# Mutations in a minibinder against a DUF3791 domain-containing protein

The target was a DUF3791 domain-containing protein from an uncultured Duncaniella species, modelled with this sequence: MKEEIDPHTGEKWIELSKEEIKMGFLALCVEALAEIEGCDYTDMFNRMEAADITEGYILKHYEPIHTQSWENVIKELKELLAKRESK

The starting binder was a helical miniprotein of 69 residues: SKSFRERQLDYVKQSRKAVKKAEKIMEEKGIETVVELLRYLKKNVPDEEYKTIERYILVRDRILRKMNQ

Computed backbone of the complex, before any changes:
């Protein structure tokens, strides 16, 4: 059943776990904020973790967050990081 | 065994590595679509490396397609 061709990629459909998708989403968020802030992405991961954004926001609230537009999510994450780091 | 944090960071690092390689190839070869990229990689990198890169690219592509709709 999962051996059919993915019509978007033209390749065999690959089953991806929810856990792997969540990790990929986390990676996308870190990369995007690192690019916006102009910093190394390992430094951005550390900043986001210290602000409790990785587990405490992105992963905890994955279900409602990933249904929003990418642009809105990044805007919210940037604002949250700025808010939590200003304390 | 690695902590949950270390597994998250490792995933981010590996995903970034795969994406950067893909972006470099797309720029150098004038490739504009995921389909063209995967076809190129399948022909030009060893199978184990291709399958690893493919997986990160597909995860990223599925997320972004869903969120940009």
């Amino acid at each position: 059943m999962k051996e059919e061709i993915d019509p978007h990629t033209g390749e065999k459909w690959i089953e991806l776990s929810k856990e792997e998708i969540k990790m990929g989403f986390l990676a996308l968020c870190v990369e995007a904020l690192a690019e916006i802030e102009g910093c190394d992405y390992t430094d951005m991961f550390n900043r986001m973790e210290a602000a409790d954004i990785t587990e405490g926001y992105i992963l905890k609230h994955y279900e409602p967050i990933h249904t929003q537009s990418w642009e809105n999510v990044i805007k919210e994450l940037k604002e949250l990081l700025a808010k939590r780091e200003s304390k | 065994s690695k902590s949950f944090r270390e597994r998250q960071l490792d995933y981010v690092k590996q995903s970034r590595k795969a994406v950067k390689k893909a972006e470099k190839i797309m720029e150098e070869k004038g490739i504009e679509t995921v389909v063209e990229l995967l076809r190129y990689l399948k022909k030009n990198v060893p199978d184990e490396e291709y399958k690893t890169i493919e997986r990160y690219i597909l995860v990223r592509d599925r997320i972004l397609r869903k969120m940009n709709q």

The site combined a hydrophobic surface with acidic margins. Binder helix 1 laid Q8, Y11 and V12 across target M23, G24, L26, A27 and V30, while helix 3 set V59, I63, L64 and M67 against target I21, F25, L28 and W70. Binder R5, R55, R60 and R65 formed salt bridges with target E49, E20, E31 and D6, respectively.

All structures and outcomes were computed predictions, with no experimental measurement behind them. Each mutant was compared with the baseline, the best design up to that point.

## V35E and R62L

Predicted affinity fell sharply when V35E was combined with R62L. Binder V35 had rested on target T9, and binder R62 had lain against W13 and L16 while hydrogen bonding to the I14 backbone. The mutant could not be placed reliably, and neither mutation could be blamed alone.

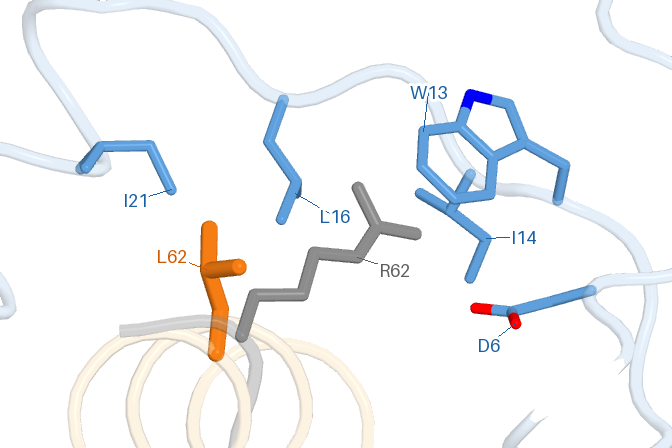
R62L is overlaid on the earlier design's pose, with the old side chain gray, the new one orange, and target D6, W13, I14, L16 and I21 blue. These views use one predicted model apiece and draw its polar contacts as dashes; the description keeps to bonds found in a majority of the models.

## Y11F

Y11F was predicted to destabilize the complex severely. The tyrosine had covered target M23, G24 and A27, and without its hydroxyl no dependable binding arrangement emerged. That suggested a role for the hydroxyl, although the starting contacts showed no hydrogen bond to explain it.

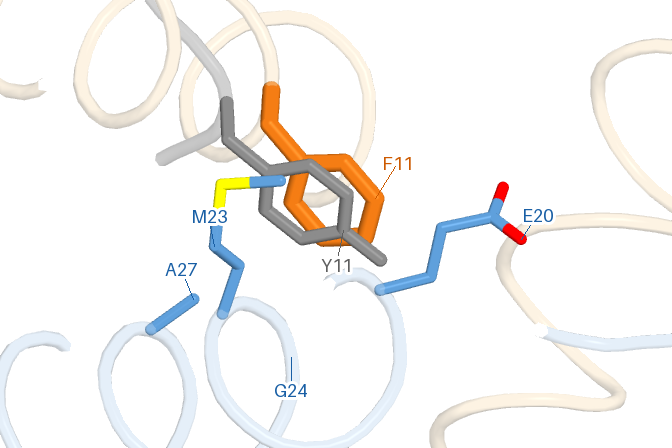
Y11F is shown beside target E20, M23, G24 and A27.

## L64I and M67F

Together, L64I and M67F left predicted affinity about the same, and neither was kept. Binder I64 lost target W70 and only grazed L28, whereas F67 retained the methionine's partners and added S69. Binder R62 also lost its hold on W13 and I14. Gains and losses may have cancelled.

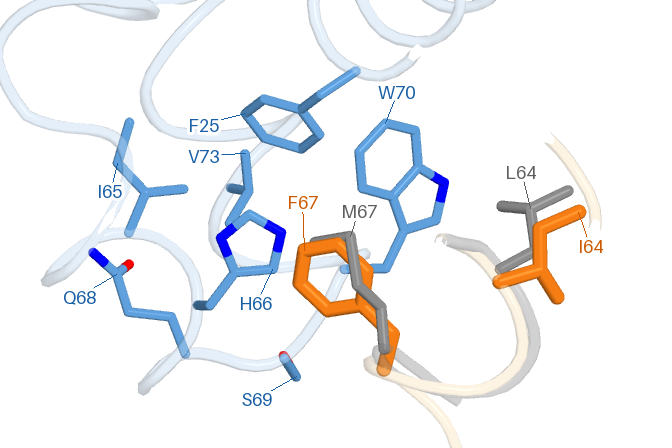
M67F and L64I appear with target residues including F25, H66, S69, W70 and V73.

## Y11E

With Y11E, predicted affinity dropped steeply, and the binder's position became uncertain. A carboxylate was probably a poor replacement for an aromatic ring over the nonpolar surface of target M23, G24 and A27.

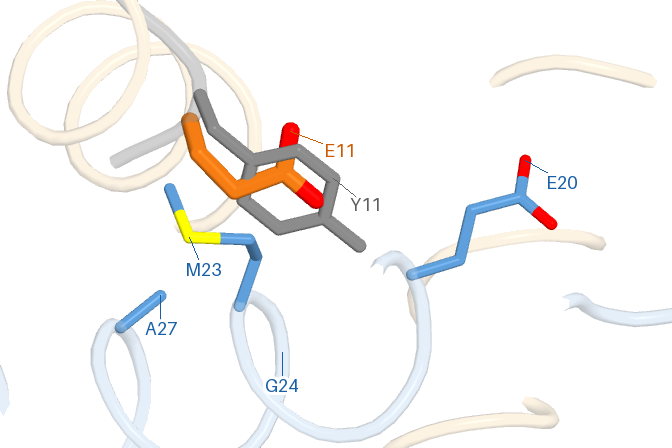
Y11E is drawn with target E20, M23, G24 and A27.

## Y11D

Y11D was predicted to destabilize the complex greatly, again leaving no reliable placement. Aspartate is short and charged, with little surface to cover target M23 and A27. Since phenylalanine had also failed, the position seemed to need both ring and hydroxyl.

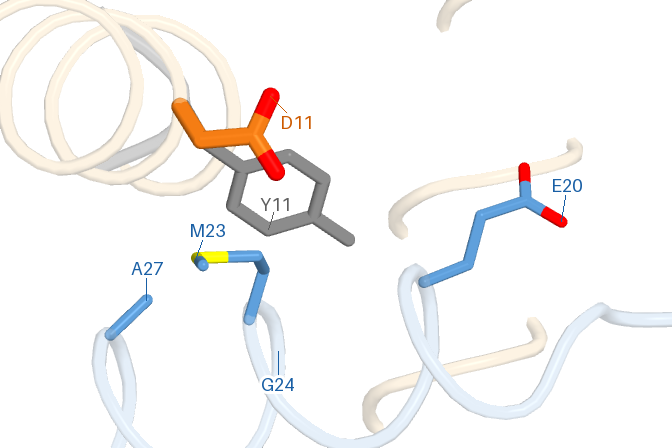
Target E20, M23, G24 and A27 are shown around Y11D.

## D61Y

Predicted affinity rose with D61Y, which entered the baseline. The aspartate had only brushed target H8 and T9, and the tyrosine made no persistent contact. Binder V35 and R55 also lost their packing on T9 and L16, so the contacts did not explain the gain. Removing a negative charge near an acidic target may have helped.

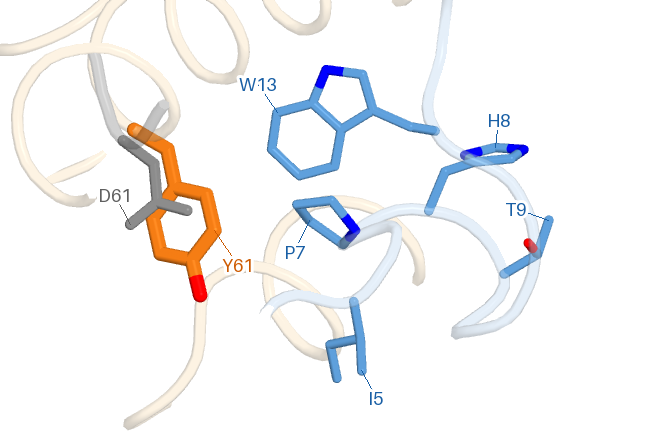
D61Y is shown near target I5, P7, H8, T9 and W13.

## Y11F and V59K

Pairing Y11F with V59K caused a large fall in predicted affinity, and no trustworthy arrangement remained. Binder V59 had nestled among target L16, E20 and I21, where a lysine could be hard to bury. However, Y11F had been very damaging alone, so the lysine's share was unknown.

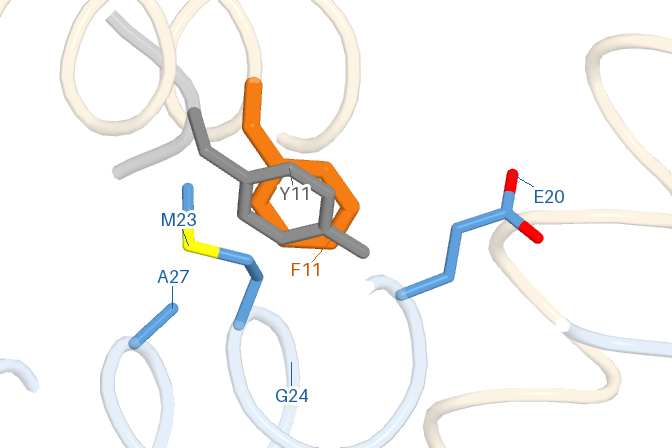
The Y11F mutation of this pair appears with target E20, M23, G24 and A27.

## N44R

N44R made little difference to predicted affinity and was set aside. Neither side chain at this helix 2 position steadily engaged the target. Elsewhere, binder E23 approached the like-charged target E31, and binder M67 lost a backbone hydrogen bond to W70, without evident net cost.

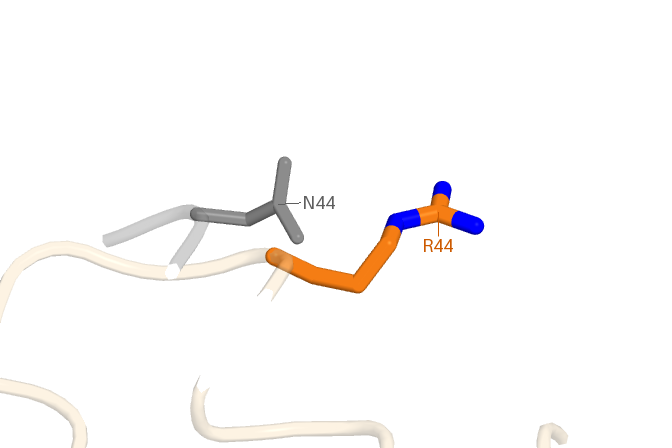
N44R is shown with no target residue close enough to draw.

## L38M

L38M was predicted to destabilize the complex. Neither leucine nor methionine held a lasting target contact, leaving the loss unexplained by the interface. The more flexible methionine may have supported the binder's fold less well.

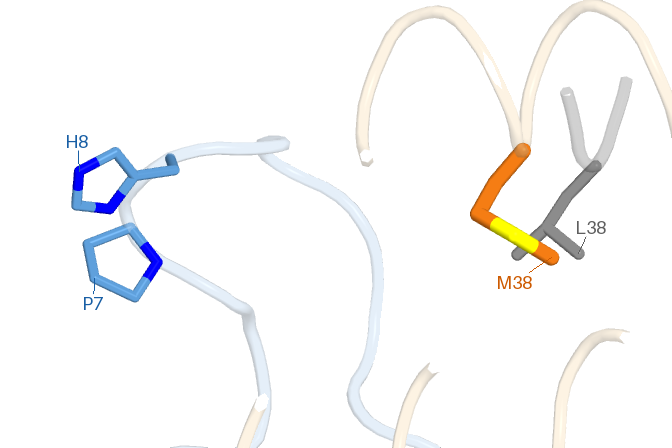
L38M is drawn near target P7 and H8.

## F4L

F4L was predicted to stabilize the complex and was carried forward. Phenylalanine had touched target E55 and L59, whereas leucine reached only E55, and binder R62 and M67 also gave up interactions with W13 and W70. The smaller residue may have fitted this edge more easily, but the contacts offered no clear reason.

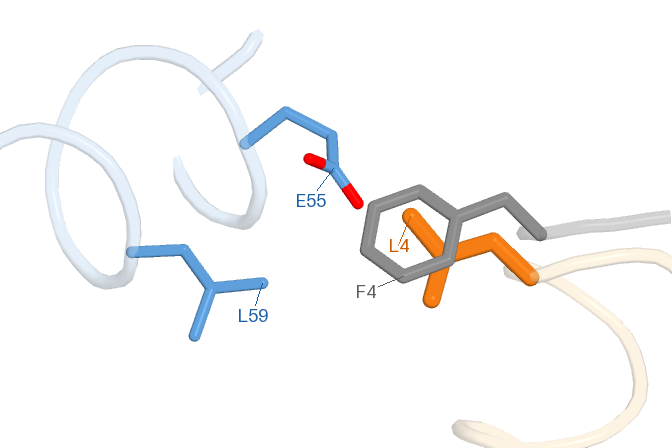
F4L appears beside target E55 and L59.

## R62I

Predicted affinity fell a long way with R62I. Arginine had lain against target L16, which isoleucine scarcely reached. The binder shifted, breaking its R5 salt bridge to target E49 and its Q8 hydrogen bond to E55. As with the earlier R62L pair, a shorter, nonpolar residue here appeared to unsettle the wider interface.

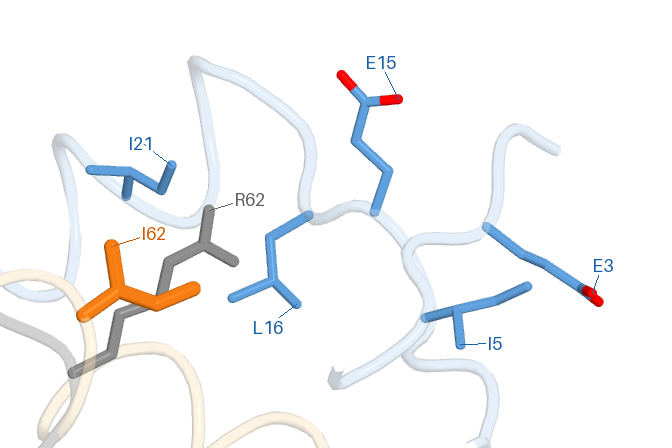
R62I is shown among target E3, I5, E15, L16 and I21.

## V12L and E54Y

The combination of V12L and E54Y raised predicted affinity, and both joined the baseline. Binder L12 kept target A27 and V30 and extended to E31, Y41 and F45. Y54 settled on target I14, where the glutamate had lacked a steady partner. Binder R16 also gained a salt bridge to E31, and L58 reached L16. Fuller packing probably helped, although the mutations' contributions were not separated.

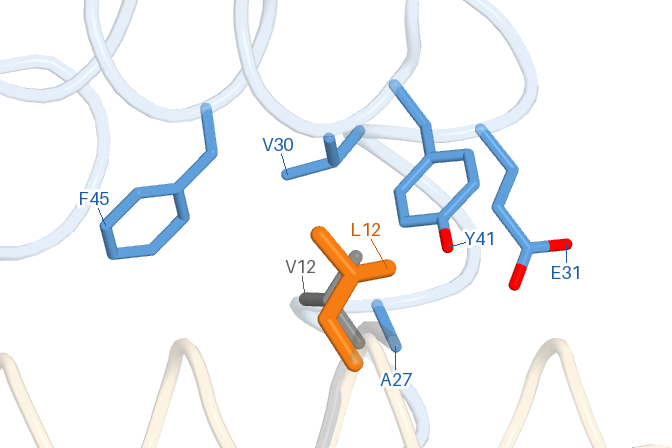
V12L is drawn with target A27, V30, E31, Y41 and F45.

## L12F and I63L

Introducing L12F with I63L lowered predicted affinity. Despite its size, binder F12 lost target F45, while L63 retained I21, G24, F25 and L28. A salt bridge gained between binder K42 and target E11 did not compensate. Either new side chain may have had a less suitable shape.

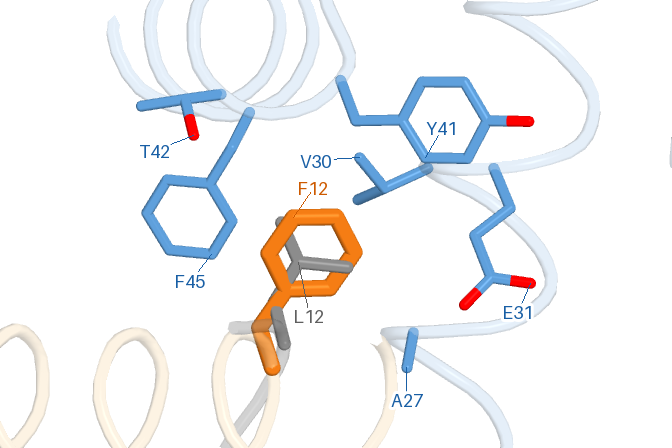
L12F appears with target A27, V30, E31, Y41, T42 and F45.

## I63F

I63F was predicted to destabilize the complex strongly. The ring reached target Y62 and H66 but left G24, and binder Q8, L12 and R62 lost packing on M23, E31 and W13, respectively. The hollow over target G24 likely suited isoleucine better than a bulky ring.

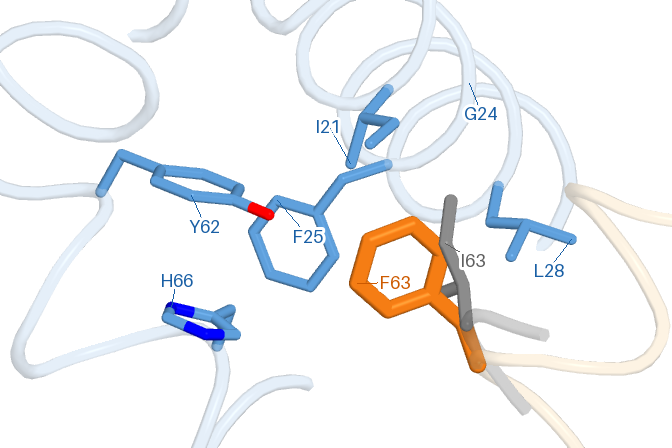
I63F is shown among target I21, G24, F25, L28, Y62 and H66.

## R60V and M67F

Predicted affinity fell for the mutant carrying R60V and M67F. Binder V60 still met target L28 but could not keep the salt bridge to E31. F67 added target Q68 and S69, while binder L64 lost W70 and K66 lost its hydrogen bond to H66. Because M67F had been tolerated alongside L64I, the missing salt bridge was a plausible but unproven cause.

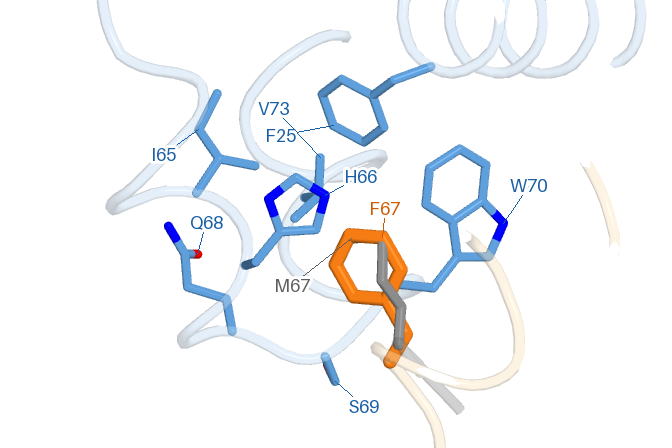
M67F is drawn with target residues including F25, H66, Q68, S69 and W70.

## Y50L

Y50L was predicted to stabilize the complex and became part of the baseline. Neither residue had a consistent target partner, although binder R55 gained contact with I14 and R62 lost W13. The benefit may have been indirect, through the seating of helix 3.

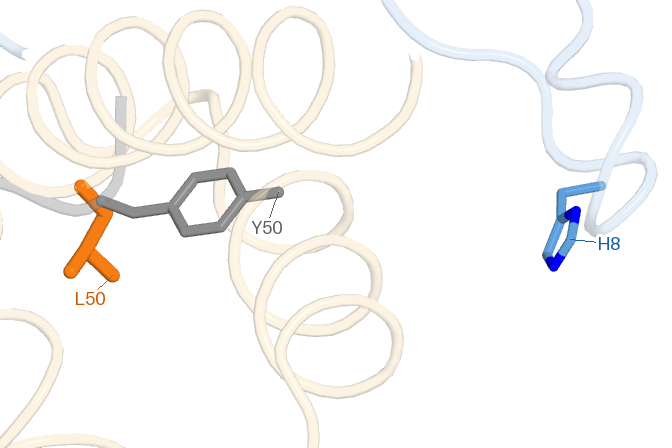
Y50L is shown with target H8.

## R7F and R65N

R7F with R65N left predicted affinity essentially unchanged, so the baseline stood. Binder F7 packed against target M23, which arginine had only skimmed, while N65 gave up the salt bridge to D6. The added packing may have offset the lost charge pair.

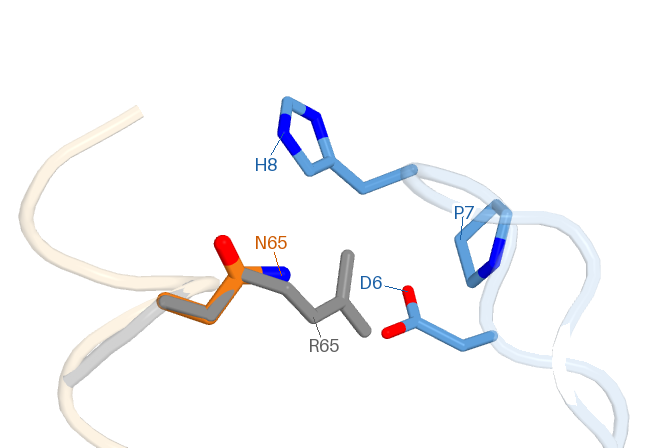
R65N appears beside target D6, P7 and H8.

## Y61P

Y61P brought a steep fall in predicted affinity. In this baseline, binder Y61 lay against target D6 and hydrogen bonded to it, and proline did neither. Binder L64 also lost L28, and M67 lost its backbone bond to W70. Lacking an amide hydrogen, proline probably distorted helix 3.

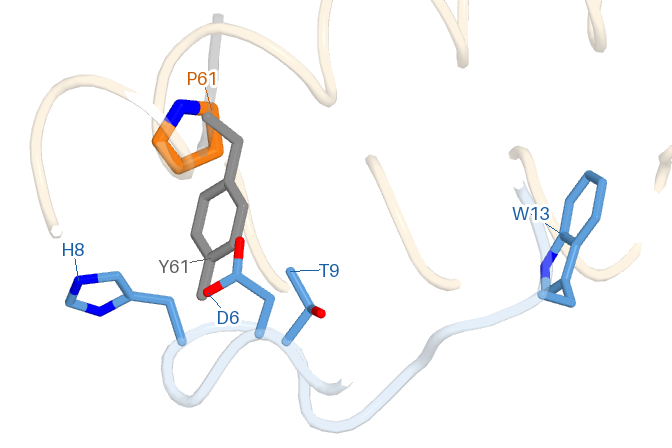
Y61P is drawn near target D6, H8, T9 and W13.

## R62K and M67S

Predicted affinity held roughly level with R62K and M67S, which were not adopted. Binder K62 preserved the salt bridge that arginine now made with target E4, but lost I21. S67 still touched W70 but lost the backbone bond to it, along with F25, H66 and V73. This suggested that a long, positive side chain sufficed at position 62, and that M67 mattered less than its contacts implied.

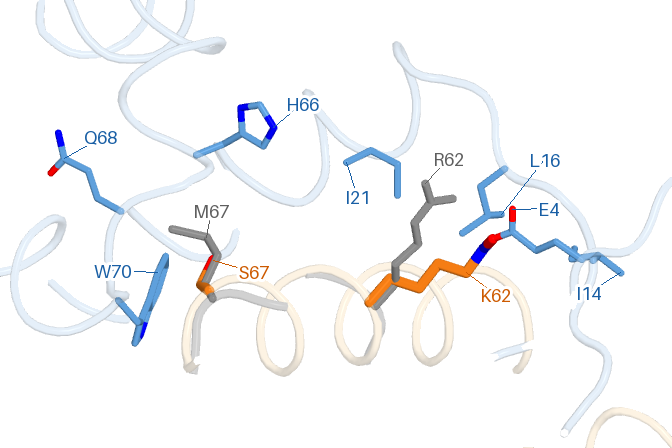
M67S and R62K appear with target residues including E4, I21, H66 and W70.

## The design with F4L, V12L, Y50L, E54Y and D61Y

The best design was the baseline established by Y50L, with a confidently modelled interface and a predicted affinity far above that of the starting binder.

Its sequence was: SKSLRERQLDYLKQSRKAVKKAEKIMEEKGIETVVELLRYLKKNVPDEELKTIYRYILVRYRILRKMNQ

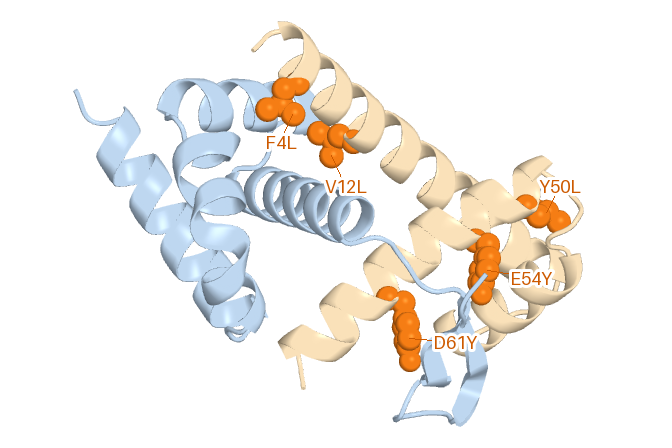
The whole final complex is shown with the target pale blue, the binder pale orange, and the side chains that differ from the start as orange spheres.

The predictions favored a binder that covered the target's hydrophobic surface with closely fitted side chains. On helix 1, this meant tyrosine at position 11, over target M23, G24 and A27, and leucine at 12, against A27, V30 and Y41. On helix 3, it meant valine at 59 and isoleucine at 63 around target I21, with tyrosine at 54 on W13 and I14 and tyrosine at 61 beside D6. The evidence for positions 12, 54 and 59 came only from paired mutations. Leucine was also preferred at 4 and 50, for reasons the contacts left unclear.

Around this core, the favored design met the acidic margins with positive charge, pairing binder R5 with target E49, R16 and R60 with E31, R55 with E20, and R62 with E4. Lysine appeared acceptable at 62, and positions 64, 65 and 67 tolerated change within the pairs tested. The predictions weighed most heavily against replacing Y11 with phenylalanine or an acid, and against a branched hydrophobic residue at 62, phenylalanine at 63 or proline at 61.